Interviewer: How does the starting minibinder sit on its target, a type II toxin-antitoxin system RelE/ParE family toxin from Bacillaceae?

Starting design: DDEDEEDEDLREARRNRRLAREAERQFDEFADIMQALLRNKGLSSADRAKISRLLGLIDKARKRGSLASIMHANPDFFPNIRDFIREVKARIQ

Target: MKVEWTETASNKLSEIKSELYSEQETAEYKVQLILEIEKTILQTGCLFPSRNYKNRNYVKVKPNIISYKYYPNKEIYLIVAFQHQRQNKRY

Backbone model:
């Protein structure tokens, strides 16, 4: 099994910025985040499907919510949405 | 029917598989260069620590099959390593 990303989900991850770390440190953080997301999806599989969308599964890797589709014939999980919770909250 | 959203998402999956071999080659090259730099006695302790951290991240990503995802979803990582290698080489000359 492999995990892959759409351009839409990739672009959402690339929008993550840190107020505490340099761009280089933020890029390294994003590597760790990708590794944790993909590990979590591979461990979770299809155990938590969406009620509202066909072929959608969700995991939470704080503070992010990740949506993905399962394609058994291709042996992949395809990440189709990535939401950083700060995008949904204000001070 | 042939143009639904799932078909377009699957095209992305095929494109990512092509990137996987390219990603493996590019990060292998960087790992080789950084391992050679670790053997240079002119290397500062700060640069040595950063090289060791980056090698660990690359190795972990390779073992999990995530290199293509990193190149695709975190496009700054590769150029940042390239620029860092260039800067280190300039510092030790």
């Amino acid at each position: 099994m492999k995990v892959e990303w759409t351009e839409t989900a990739s672009n959402k991850l690339s929008e993550i910025k840190s107020e505490l770390y340099s761009e280089q440190e933020t890029a390294e953080y994003k590597v760790q985040l990708i590794l944790e997301i993909e590990k979590t999806i591979l461990q979770t599989g299809c155990l938590f499907p969406s009620r509202n969308y066909k072929n959608r599964n969700y995991v939470k890797v704080k503070p992010n919510i990740i949506s993905y589709k399962y394609y058994p014939n291709k042996e992949i999980y395809l990440i189709v949405a990535f939401q950083h919770q700060r995008q949904n909250k204000r001070y | 029917d042939d143009e639904d959203e799932e078909d377009e998402d699957l095209r992305e999956a095929r494109r990512n598989r092509r990137l996987a071999r390219e990603a493996e080659r590019q990060f292998d090259e960087f790992a080789d260069i950084m391992q050679a730099l670790l053997r240079n006695k002119g290397l500062s302790s700060a640069d040595r620590a950063k090289i060791s951290r980056l090698l660990g991240l690359i190795d972990k990503a390779r073992k999990r099959g995530s290199l293509a995802s990193i190149m695709h979803a975190n496009p700054d990582f590769f150029p940042n390593i390239r620029d860092f290698i260039r800067e280190v080489k300039a510092r030790i000359q």

Designer: Binder helix 1 lies along the target's strands, while helices 2 and 3 cover a target helix bearing Val31, Ile34, Leu35 and Glu38. Helix 3 also reaches target Trp5, and helix 4 meets target Gln24. All structures and outcomes here come from computation, not laboratory measurement.

Interviewer: Each trial alters the best binder so far, the parent sequence. What do Leu10 to Glu and Ser66 to Arg do?

Designer: They give a poorer predicted binder. Glu10 forms a salt bridge with target Lys74, and Arg66 with target Glu38, but binder Ser69 and His72 lose their hydrogen bonds. The new charge pairs may not repay that loss.

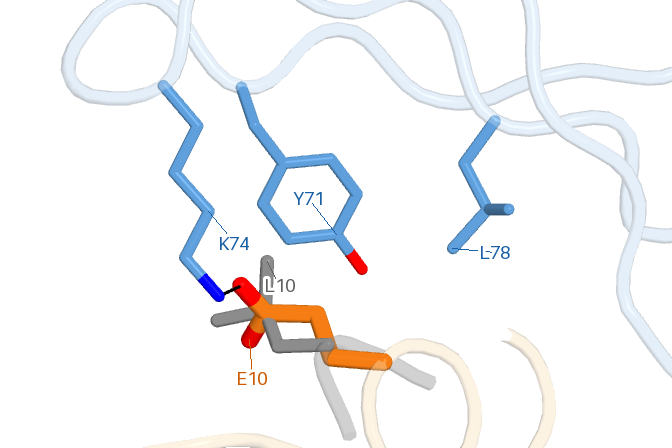
Leu10 to Glu near target Tyr71 and Lys74, with the old side chain gray, the new one orange and target residues blue. The close-ups each come from a single predicted structure, whose polar contacts are dashed; the description keeps to bonds found in a majority of the models.

Interviewer: What about Glu12 to Pro with Asn74 to Glu?

Designer: That is predicted to be very damaging. Position 12 lets go of target Thr6 and Glu7, and position 74 trades a hydrogen bond to target Ala27's backbone for a salt bridge with target Lys30. Proline may also distort helix 1.

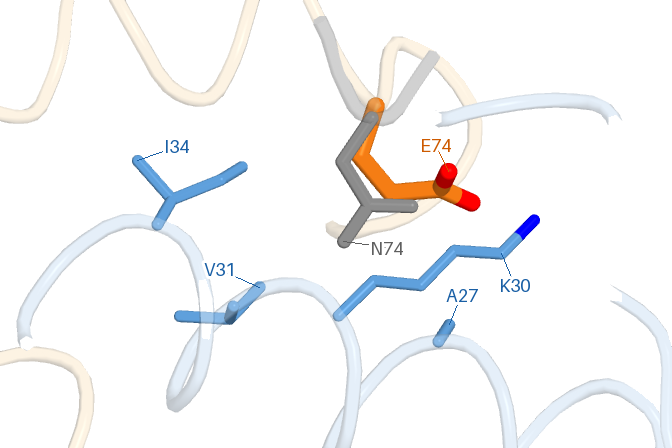
Asn74 to Glu beside target Ala27 and Lys30.

Interviewer: And Glu12 to Asn, Ala13 to Thr and Ser69 to Met?

Designer: The result is a far poorer predicted binder. Asn12 adds hydrogen bonds, and Thr13 moves from target Glu4 to Leu78. Met69 packs against target Trp5 and Ile34 but gives up serine's hydrogen bond to target Glu38. Bulk at 69 may be the trouble, though no substitution is isolated.

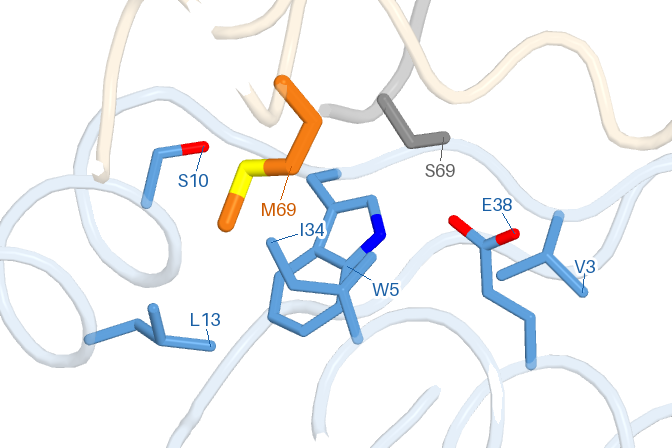
Ser69 to Met among target Trp5, Leu13, Ile34 and Glu38.

Interviewer: How do Glu6 to Leu, Leu10 to Ile and Lys60 to Phe fare?

Designer: They are predicted to be severely damaging. In the parent sequence, Leu10 rests against target Tyr71 and Lys60 against target Leu35, while Glu6 only grazes the surface. The variant cannot be placed reliably, so no new contacts explain why.

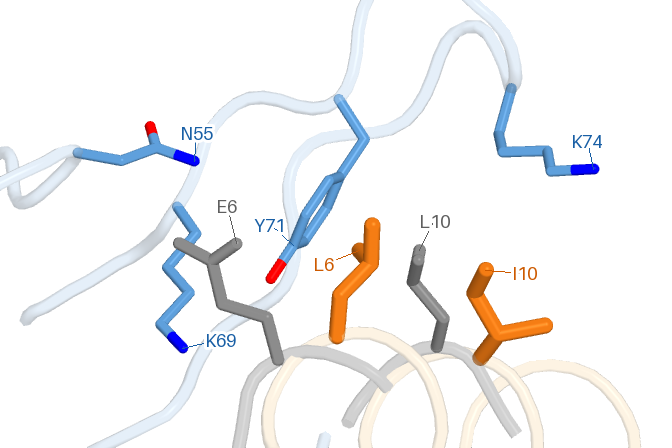
Leu10 to Ile and Glu6 to Leu near target Lys69, Tyr71 and Lys74.

Interviewer: What comes of Ala13 to Asn and Asn80 to Glu?

Designer: They are predicted to be tolerated, with little change, so the parent sequence stays. Asn13 gains a hydrogen bond to target Glu4, while Glu80 keeps touching target Gln24 but brings negative charge near target Glu23. The effects may cancel.

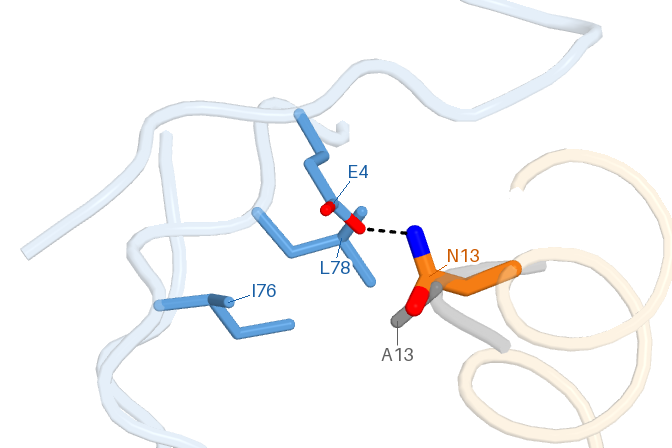
Ala13 to Asn beside target Glu4 and Leu78.

Interviewer: And Glu12 to Asn with His72 to Lys?

Designer: This is a better predicted binder and becomes the parent sequence. Asn12 removes an acid from beside target Glu7. Lys72 forms a salt bridge with that glutamate and a hydrogen bond to target Trp5's backbone, where histidine leaned on target Trp5 and Ser10. Both substitutions plausibly suit the local negative charge.

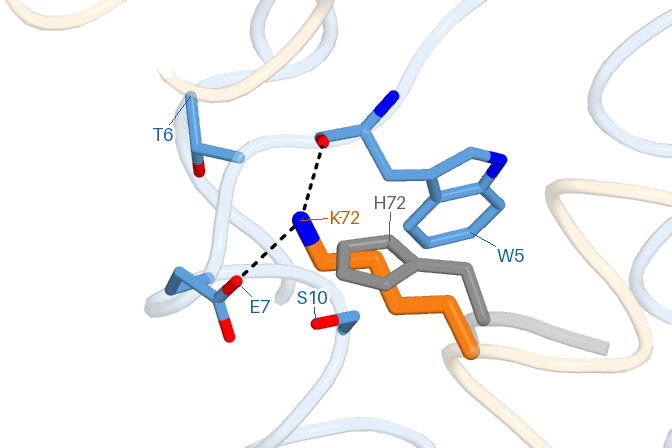
His72 to Lys near target Trp5, Glu7 and Ser10.

Interviewer: What happens with Arg14 to Gly, Arg53 to Tyr and Asn74 to Tyr?

Designer: The combination is predicted to be damaging. The binder shifts, Tyr53 swaps a salt bridge with target Glu28 for a hydrogen bond to target Gln32, and Tyr74 loses the bond to target Ala27's backbone. Gly14 removes a positive charge near target Lys74 but may loosen its helix.

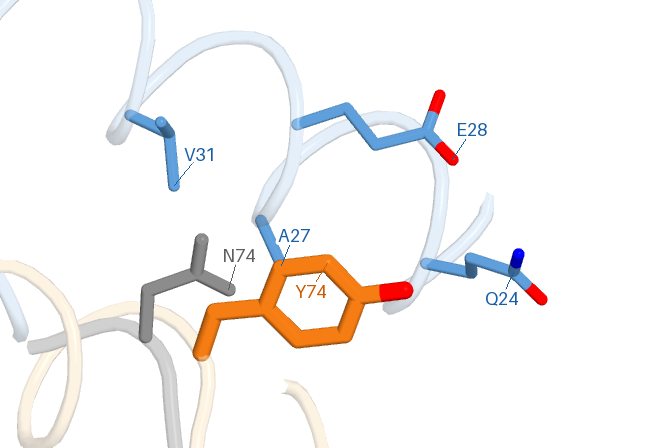
Asn74 to Tyr near target Ala27 and Val31, with the old binder overlaid on the new pose.

Interviewer: How about Glu6 to Phe, Ala13 to His and Ala61 to Leu?

Designer: They make a much poorer predicted binder. Beforehand, Glu6 touches target Tyr71, Ala13 meets target Glu4, and Ala61 brushes target Leu35. Larger side chains might crowd these spots, but without a dependable model of the complex that is a guess.

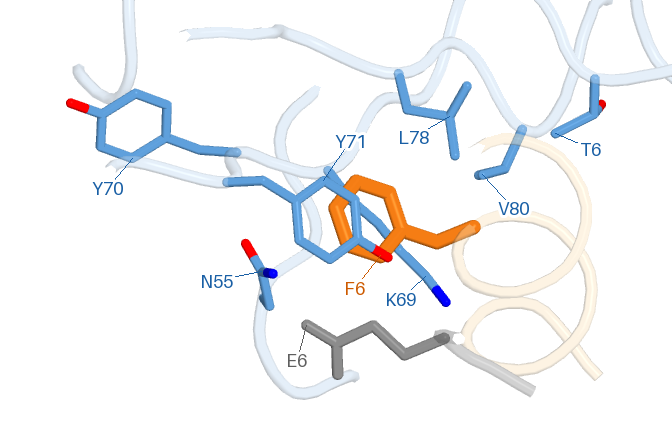
Glu6 to Phe near target Lys69 and Tyr71, with the variant overlaid on the earlier pose.

Interviewer: And Lys50 to Gly with Asp76 to Ala?

Designer: That pair is predicted to be damaging. Ala76 removes an acid near target Glu23, but Gly50 abandons the contact with target Gln24. Lost packing and glycine's weak preference for helices may outweigh any relief.

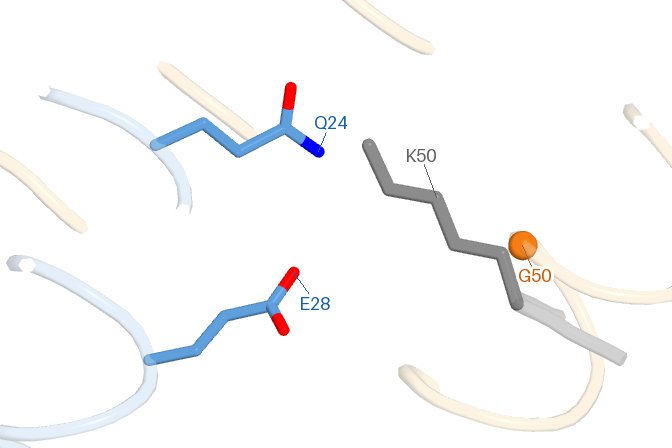
Lys50 to Gly near target Gln24 and Glu28.

Interviewer: What do Glu5 to Asp and Ser69 to Asp give?

Designer: A far poorer predicted binder. The shorter Asp5 loses a salt bridge with target Arg56. Asp69 still bonds to target Trp5, but sets a negative charge beside target Glu38, serine's former hydrogen-bond partner. Repulsion there is a likely contributor.

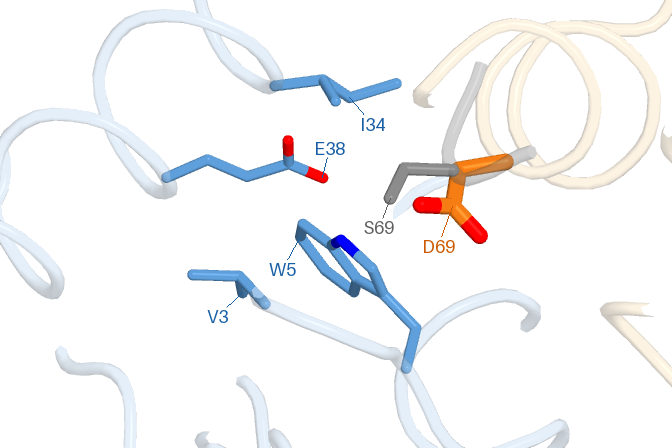
Ser69 to Asp beside target Trp5 and Glu38.

Interviewer: What of the trial with Arg53 to Asn, Ser69 to His and Phe77 to Val?

Designer: It is predicted to be highly damaging. Asn53 loses the salt bridge with target Glu28, His69 touches target Trp5 without serine's hydrogen bonds, and Val77 meets target Ala27 instead of Val31. Any of these losses could matter.

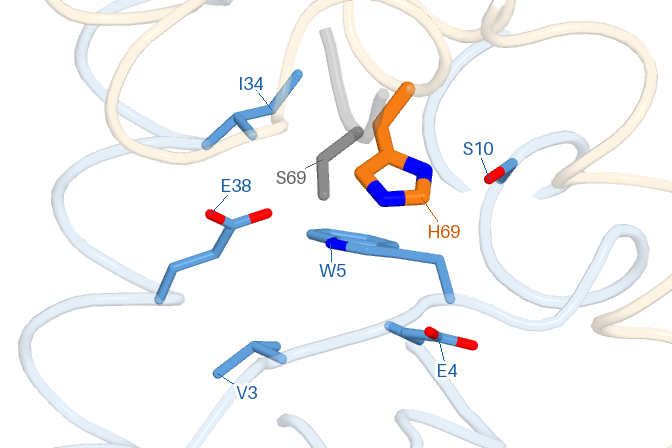
Ser69 to His among target Trp5, Ile34 and Glu38.

Interviewer: And Ser66 to Pro with Phe77 to Met?

Designer: This variant is a poorer predicted binder. Pro66 lies against target Ile34 and Glu38 but cannot donate serine's hydrogen bond. Met77 leaves target Val31 and only skims target Ala27, suggesting that the aromatic ring fits better.

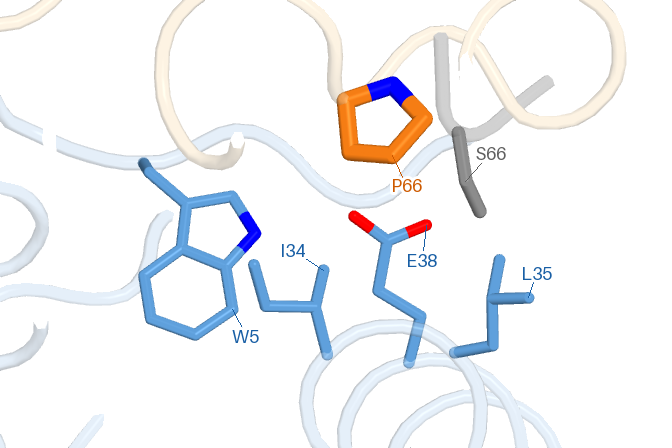
Ser66 to Pro near target Ile34 and Glu38.

Interviewer: How do Asp2 to Glu, Glu5 to Lys and Lys60 to Glu turn out?

Designer: Together they are predicted to be damaging. Position 2 hardly engages either way, and Lys5 loses the pairing with target Arg56. Glu60 still touches target Leu35, but binder Arg64 loses its hydrogen bond to that residue's backbone. Either charge reversal could be responsible.

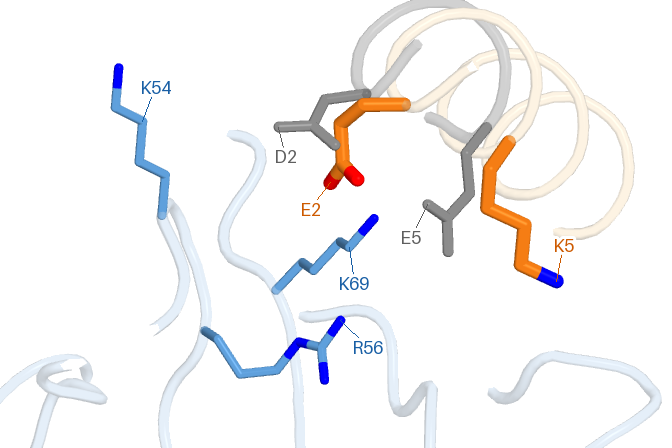
Glu5 to Lys and Asp2 to Glu near target Lys54, Arg56 and Lys69.

Interviewer: What about Glu5 to Ala with Asn80 to Val?

Designer: They are predicted to be advantageous, and both enter the parent sequence. Ala5 also loses the salt bridge with target Arg56, so that pairing appears dispensable. Val80 touches target Gln24 as asparagine did, and binder Asp76 no longer sits close to target Glu23. The contacts do not clearly explain the gain.

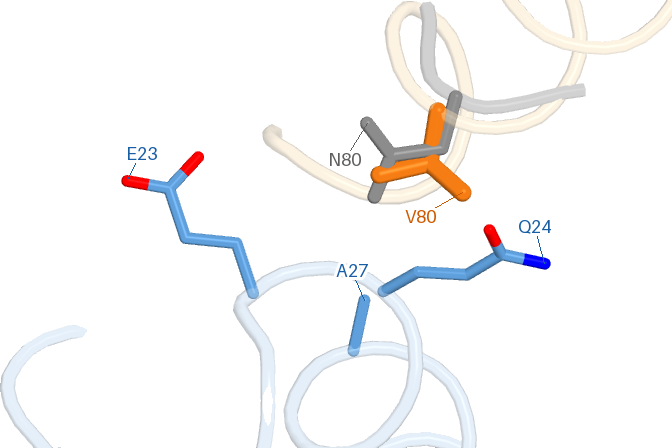
Asn80 to Val near target Glu23 and Gln24.

Interviewer: And Asn16 to Tyr, Ala61 to Ser and Pro79 to Arg?

Designer: These yield a better predicted binder, and all are carried forward. Tyr16 keeps the hydrogen bond to target Trp5's backbone and now packs against that residue too. Ser61 remains marginal. Arg79 forms a salt bridge with target Glu23, where proline had no lasting contact, and binder Asp76 pairs with target Lys17. Added packing and charge pairing may both help.

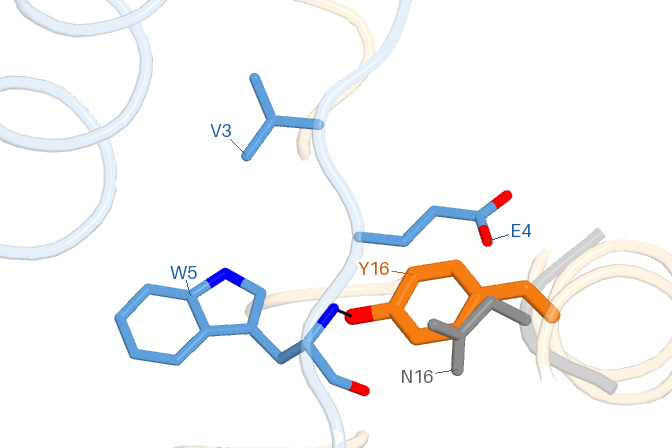
Asn16 to Tyr beside target Glu4 and Trp5.

Interviewer: What follows from Lys50 to Asn and Ala73 to Pro?

Designer: They are predicted to be very damaging. Asn50 keeps a hydrogen bond to target Gln24 but loses the packing there. Pro73 adds contact with target Trp5 and Ile34, while binder Lys72 comes away from that tryptophan. Proline may strain helix 3 despite touching more of the target.

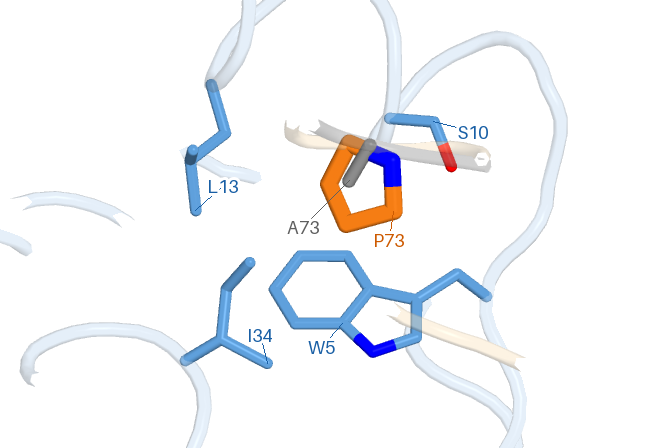
Ala73 to Pro among target Trp5, Ser10, Leu13 and Ile34.

Interviewer: Which design is best overall?

Designer: The one carrying Glu5 to Ala, Glu12 to Asn, Asn16 to Tyr, Ala61 to Ser, His72 to Lys, Pro79 to Arg and Asn80 to Val. It is a far better predicted binder than the start, with a confidently modelled interface.

Its sequence is: DDEDAEDEDLRNARRYRRLAREAERQFDEFADIMQALLRNKGLSSADRAKISRLLGLIDKSRKRGSLASIMKANPDFFRVIRDFIREVKARIQ

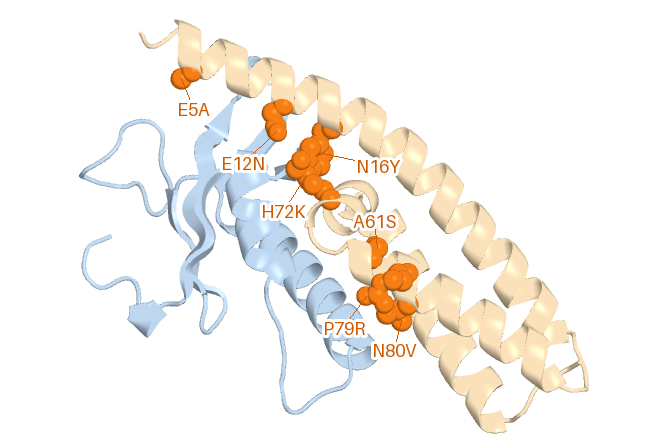
The whole final complex, with the target pale blue, the binder pale orange and side chains that differ from the start as orange spheres.

Interviewer: So what does this target want from a binder?

Designer: The predictions favor a nonpolar center ringed by matched charges, although substitutions come in groups, so individual roles are inferred. Binder Ile70 and Phe77 cover target Val31 and its neighbors, Leu54 and Leu57 lie along the same target helix, and Tyr16 offers an aromatic side chain near target Trp5.

Around that center, they favor positive side chains at binder positions 53, 72 and 79, facing target Glu28, Glu7 and Glu23, with neutral residues at binder 12 and 80. Binder Asp9 and Asp76 answer target Lys69 and Lys17. Small hydrogen-bond donors complete the fit: serines at binder 66 and 69 for target Glu38, and asparagine at 74 for target Ala27's backbone.

The predictions disfavor variants with bulk or an acid at binder 69, proline at 12, 66 or 73, glycine at 14 or 50, or large nonpolar residues at 6, as well as those replacing Arg53, Lys60 or Phe77. They favor adding contacts while keeping the hydrogen bonds to target Glu38 and Ala27 intact.